The target was a HIT domain-containing protein from a Verrucomicrobiota bacterium: MLLAQIVNETTPEINVWANAHFRVEPCVSCPIAGYLIVSPRVPVSSLSQLPSDAQASLGPTLAAATRAIEVAVRPERVYCLLFAEETRSVHFHLFPRTDWLPSQYARSHPSDGQVSGPQLLDWARQTFRSPVSADYHQTTQFILREIGRNI

The starting design was a 69-residue minibinder: SKKDILLIILIIAKIILAALQKEMQELEDEIEEAGGKESKKLKKRLKEVNKIYSAIYEIYAEVVRELKQ

Here is the predicted structure of the unmutated complex.
């Protein structure tokens, strides 16, 4: 208990951007540059349980994070998904759908037709468990700095 | 305990990563301002620091995964 408290109070934040209500950080389990997780600072189990001031800042937070991804990675789209997993804590996935990803899928599945967004996301999360480019960390650090630049 | 050891490793890793991230940012700023020969030396140093950062980050990521179990 005491050690966990010390960690929380003294350890520097790395790879995190935050405002009053949300944290934005890279997806650790699927380190594709621009794949971000947006979480309420105070955990809630449902979107409707966000305090009204957090609800008011959600759209601007998602938009700023999306713009930072677009500047850095230039994806064709940024998928935005809300997951409620076993913890039931609300968090959003901002997934950078670049043309590179379906191209990699096609190499693995040469006879398949057009891959759907859900299939691509599931496949990517199972496939890319370590950084795929030498500049992953630099790009991720740039994205997090960029979020604050336009707020 | 195992959890205590993981928390200690987490503290050390986060401190090292924060310092390396600051160095990487400073190098990126210097590269933007420099030209020619100086830029090449700075880019080589940035690549070296990035390799160290990547190695420590993998330890950090594994510790985070272990603590969530």
């Amino acid at each position: 208990m005491l050690l966990a408290q010390i960690v929380n109070e003294t350890t520097p934040e790395i790879n995190v951007w935050a405002n009053a209500h949300f944290r934005v950080e890279p997806c650790v389990s699927c380190p594709i540059a621009g794949y971000l997780i947006v979480s309420p600072r105070v955990p809630v189990s449902s979107l409707s349980q966000l305090p009204s001031d957090a609800q008011a800042s959600l759209g601007p937070t998602l938009a700023a994070a999306t713009r930072a991804i677009e500047v850095a990675v230039r994806p064709e789209r940024v998928y935005c998904l809300l997951f409620a997993e076993e913890t039931r804590s609300v968090h959003f996935h901002l997934f950078p759908r670049t043309d590179w990803l379906p191209s990699q899928y096609a190499r693995s599945h040469p006879s398949d037709g057009q891959v759907s967004g859900p299939q691509l996301l599931d496949w990517a999360r199972q496939t890319f468990r370590s950084p795929v480019s030498a500049d992953y960390h630099q790009t991720t650090q740039f994205i997090l700095r960029e979020i604050g630049r336009n707020i | 305990s195992k959890k205590d050891i993981l928390l200690i490793i987490l503290i050390i890793a986060k401190i090292i990563l924060a310092a390396l991230q600051k160095e990487m940012q400073e190098l990126e700023d210097e590269i933007e301002e420099a030209g020619g020969k100086e830029s090449k030396k700075l880019k080589k140093r940035l690549k070296e620091v990035n390799k160290i950062y990547s190695a420590i980050y993998e330890i950090y990521a594994e510790v985070v995964r272990e603590l969530k179990q």

The site combined two parts of the target. One ran from a helix bearing Leu3 and Val7 into a loop containing Thr11, Pro12, Ile14 and Asn15. The other was a largely helical stretch from Ala134 to Arg149. Binder helix 1 lay across both, while helix 2 met the loop and the region around target His137. Structures and outcomes alike were computed, so every shift in binding here is a prediction rather than a measurement.

## Tyrosine at 15

The first variant, p.Ile15Tyr in helix 1, ranked better than the starting design. Isoleucine had only grazed target Pro12, whereas tyrosine lay against Thr11 and Pro12 and hydrogen-bonded to the Thr10 backbone. Its reach and hydroxyl probably helped, although contacts also shifted elsewhere. This became the current lead.

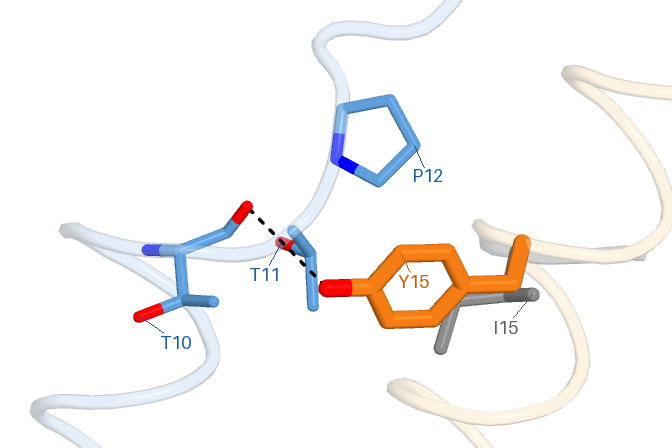
The p.Ile15Tyr change beside target Thr10, Thr11 and Pro12, with the old side chain gray, the new one orange and target residues blue. Dashes in these pictures mark polar contacts in a single prediction; the discussion ignores those that don't recur across predictions.

## Tryptophan at 25

Adding p.Gln25Trp in helix 1 gave a design superior by the score. Glutamine had rested on target Arg145; tryptophan covered both Arg145 and Gln141 and hydrogen-bonded to the latter's backbone. Binder Asp29 gained salt bridges to target Arg145 and Arg149, while binder Glu28 lost its bridge to Arg145. The broad ring plausibly suited these long side chains, and it was carried forward.

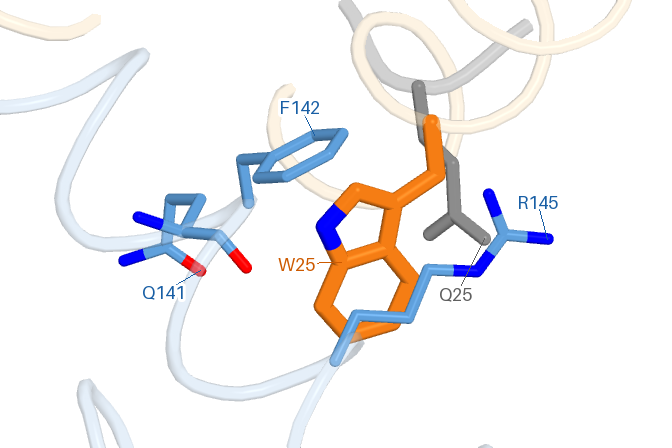
The p.Gln25Trp change with target Gln141, Phe142 and Arg145.

## Glutamate at 7

The helix 1 change p.Leu7Glu ranked worse than the current lead. Glutamate still met target Leu3 and Ala4, but binder Ile11 lost touch with target Ile6. A charge probably sat poorly on this nonpolar patch, and leucine stayed.

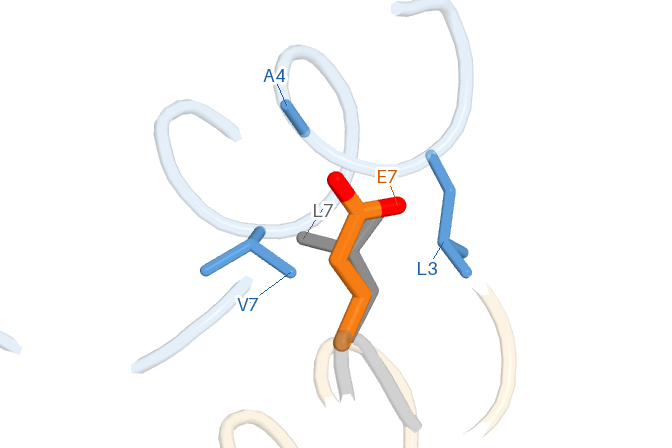
Target Leu3, Ala4 and Val7 around p.Leu7Glu.

## Glutamate at 14

With p.Lys14Glu in helix 1, the design was far less likely to bind, by the model. Lysine had lain against target Thr11 and hydrogen-bonded to it. The variant could not be placed reliably on the target, leaving glutamate's contacts unknown, and it was dropped.

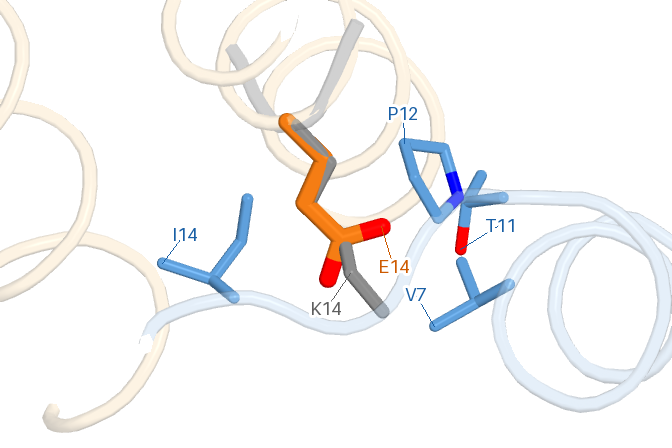
The p.Lys14Glu variant overlaid on the earlier design's pose, with target Val7, Thr11, Pro12 and Ile14.

## Lysine at 28

Next, p.Glu28Lys in helix 1 proved inferior by the score and was set aside. Both side chains touched target Phe142, which now also met binder Trp25 and Leu46. A positive charge near target Arg145 may have outweighed that extra packing.

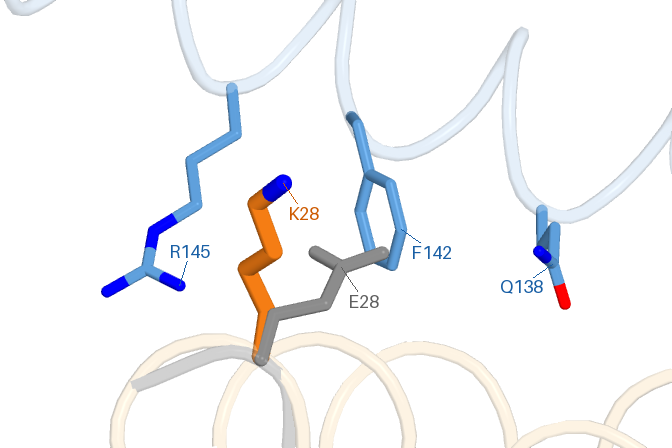
The p.Glu28Lys change beside target Gln138, Phe142 and Arg145.

## Asparagine at 57

In helix 2, p.Tyr57Asn ranked far worse. Both residues contacted target His137, so no lost partner explained the drop. Perhaps a small amide could not replace a broad aromatic surface against the histidine. Tyrosine was retained.

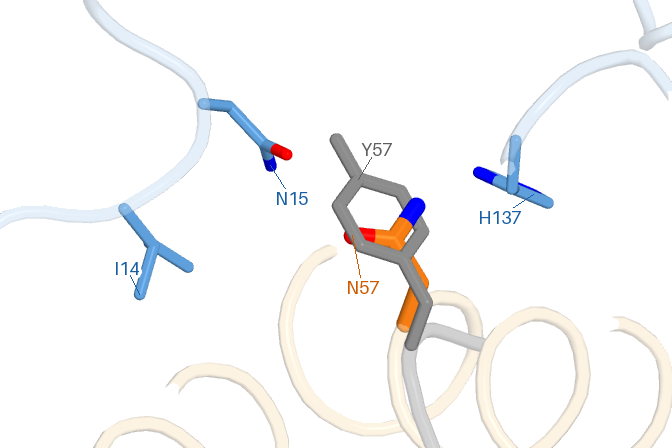
Target Ile14, Asn15 and His137 around p.Tyr57Asn.

## Methionine at 14

The p.Lys14Met variant was far inferior by the score. Methionine preserved the contact with target Thr11 but lost the hydrogen bond. Together with the glutamate result, this suggested that the position needed lysine's amino group, as a donor or a positive charge. Lysine stayed.

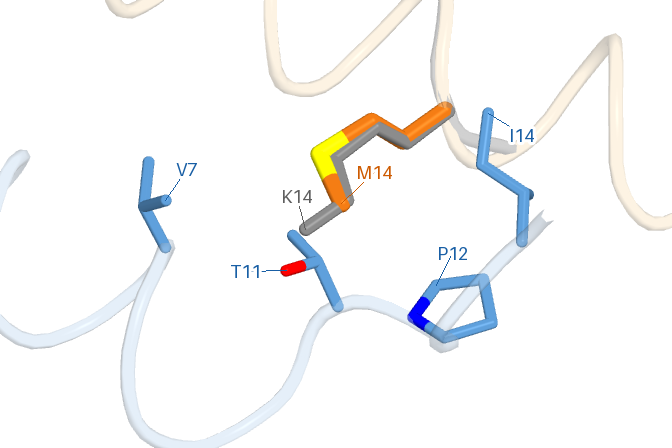
The p.Lys14Met change with target Val7, Thr11, Pro12 and Ile14.

## Threonine at 28

The p.Glu28Thr change ranked about level with the current lead and was not kept. Like glutamate, threonine touched only target Phe142. Binder Gln21 gained a hydrogen bond to the target Asn15 backbone. Binder Trp25 gained one to target Gln141 and reached Leu144, but lost its backbone bond to Arg145.

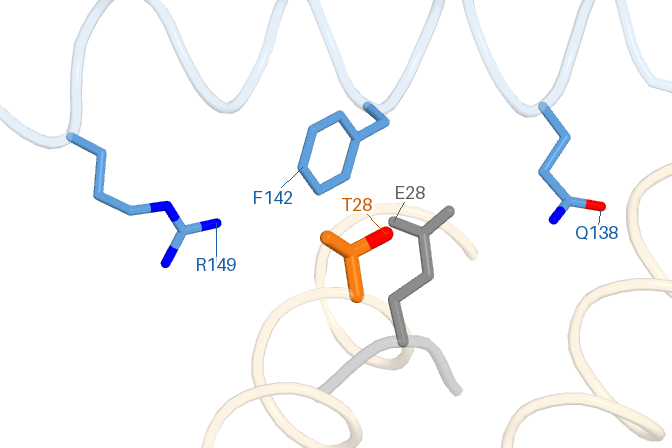
Target Gln138, Phe142 and Arg149 around p.Glu28Thr.

## Methionine at 28

By the model, p.Glu28Met made the design far more likely to bind. Where glutamate had met only target Phe142, methionine nestled among Gln138, Gln141, Phe142 and Arg145. Binder Gln21 and Trp25 made the same gains as in the threonine variant, while Met24 and Trp25 gave up some earlier contacts. Since those gains had not lifted the threonine variant, the likelier cause was a long, uncharged side chain filling the space. This became the current lead.

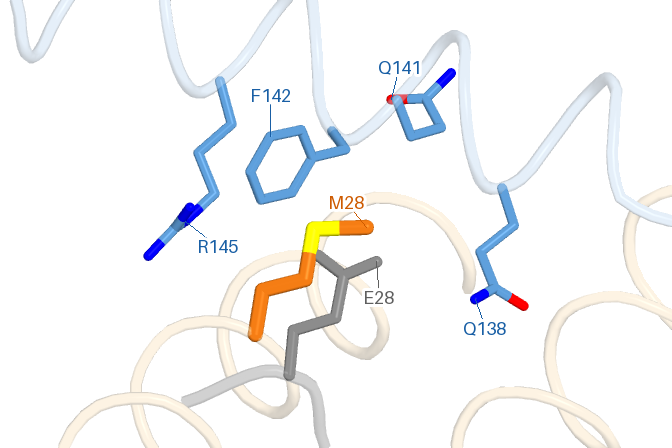
The p.Glu28Met change among target Gln138, Gln141, Phe142 and Arg145.

## Threonine at 54

The score hardly moved with p.Ser54Thr in helix 2. Serine had only skimmed target Ala134 and His137. Threonine settled against His137, but its extra methyl apparently added little, and it was not adopted.

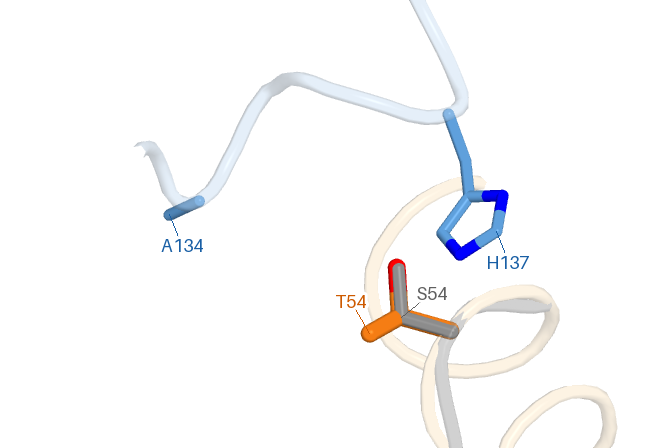
The p.Ser54Thr change beside target Ala134 and His137.

## Arginine at 28

The p.Met28Arg variant ranked far worse than the current lead. Of methionine's target partners, arginine kept only Phe142, and the recent gains at binder Gln21 and Trp25 were reversed. Lost packing and repulsion from target Arg145 and Arg149 may both have contributed. Methionine remained.

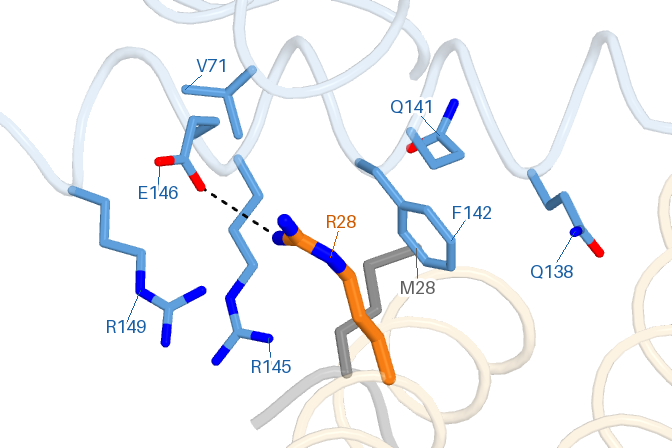
The p.Met28Arg change with target residues including Gln138, Gln141, Phe142, Arg145 and Arg149.

## Glutamine at 50

Binding was less likely, by the model, after p.Asn50Gln in helix 2. Asparagine had hydrogen-bonded to the target at the Ala134 backbone and at Gln138. Glutamine added contact with His137 but lost the bond to Gln138. The shorter amide, which probably fitted the geometry better, stayed.

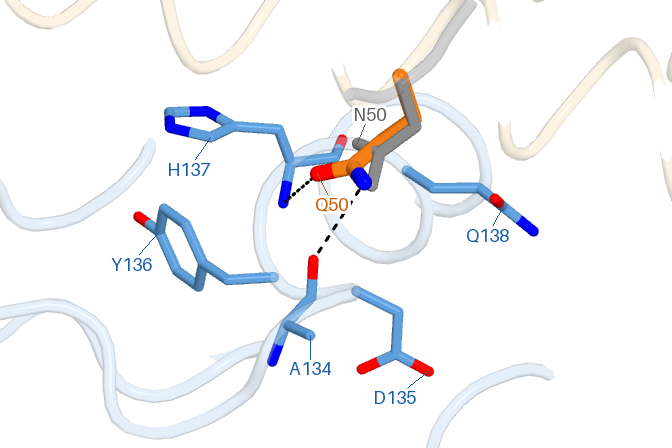
Target Ala134 through Gln138 around p.Asn50Gln.

## Methionine at 8

Early in helix 1, p.Ile8Met left the ranking essentially unchanged. Either side chain leaned on target Leu3, suggesting that both supplied adequate nonpolar surface. The current lead kept isoleucine.

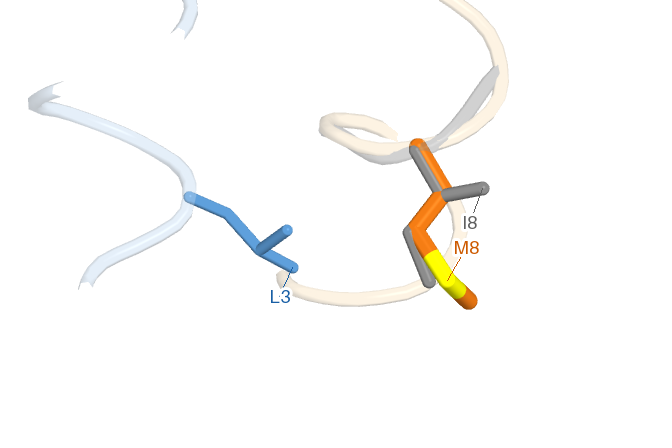
The p.Ile8Met change beside target Leu3.

## Arginine at 47

The helix 2 variant p.Lys47Arg was comparable by the score and was not taken forward. Both residues merely brushed target Gln138, as expected for a peripheral position.

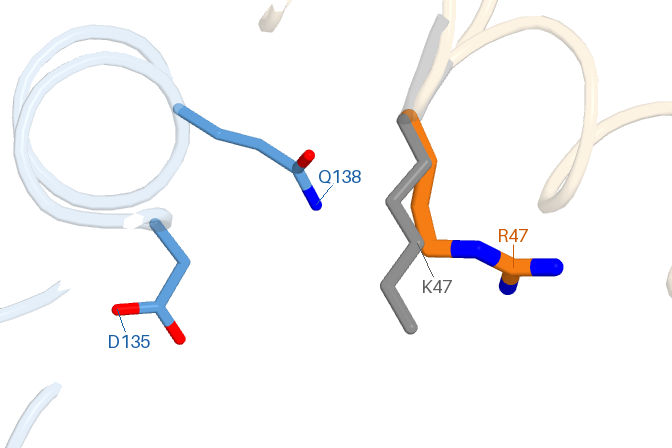
Target Asp135 and Gln138 near p.Lys47Arg.

## Asparagine at 4

With p.Asp4Asn in helix 1, the design was about as likely to bind, by the model. Contact with target Leu3 persisted, so the charge seemed unimportant there. Aspartate was left in place.

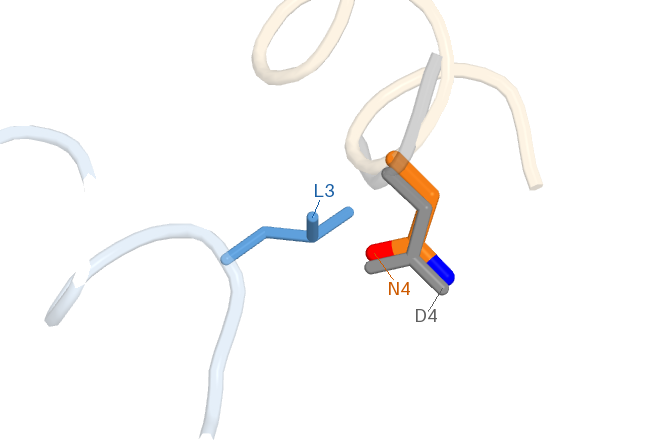
The p.Asp4Asn change next to target Leu3.

## Serine at 18

Midway along helix 1, p.Ala18Ser ranked about the same. Both small residues sat against target Pro12, and the added hydroxyl found no hydrogen bond across the interface. Alanine was retained.

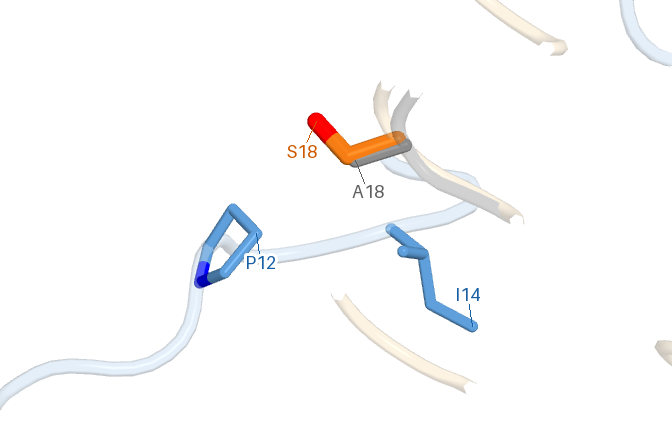
Target Pro12 and Ile14 beside p.Ala18Ser.

## Serine at 29

The helix 1 change p.Asp29Ser made no appreciable difference to the score. Salt bridges to target Arg145 and Arg149 gave way to a hydrogen bond with Arg145, which also bonded to the backbone of binder Trp25. These bonds may have compensated, or the bridges may have been worth little in water. Aspartate stayed.

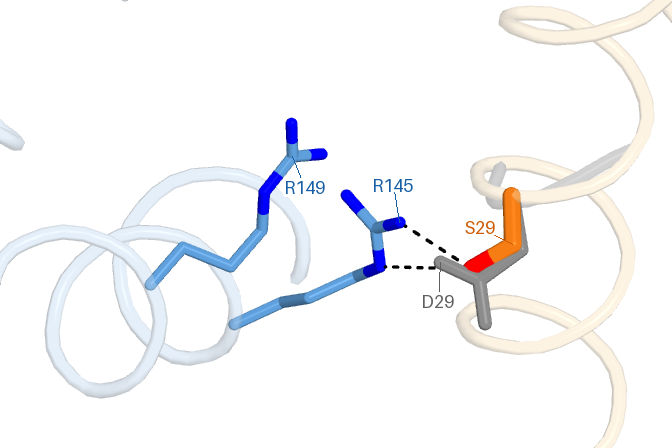
The p.Asp29Ser change with target Arg145 and Arg149.

## What the predictions favored

The best design combined p.Ile15Tyr, p.Gln25Trp and p.Glu28Met. It ranked far better than the start, and its interface was predicted with confidence.

Its sequence was: SKKDILLIILIIAKYILAALQKEMWELMDEIEEAGGKESKKLKKRLKEVNKIYSAIYEIYAEVVRELKQ

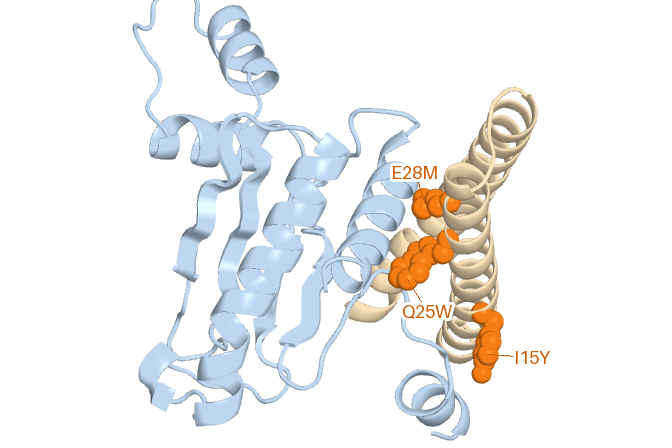
The final complex, with the target pale blue, the binder pale orange and side chains differing from the start as orange spheres.

The predictions favored large, uncharged side chains that extended the packing of helix 1: tyrosine at 15 against target Thr11 and Pro12, tryptophan at 25 by target Gln141, Leu144 and Arg145, and methionine at 28 beside target Phe142. They also favored keeping the binder's nonpolar Leu7, hydrogen-bonding Lys14 and Asn50, and aromatic Tyr57. Binder positions 4, 8, 18, 29, 47 and 54 each tolerated the one alternative tried, without benefit.

The changes to avoid, by the model, were an acid at 7, a positive charge at 28, loss of the amino group at 14, a longer amide at 50 and a small polar residue at 57. Even beside the target's arginines, a well-fitting nonpolar side chain at 28 was predicted to serve better than a complementary charge.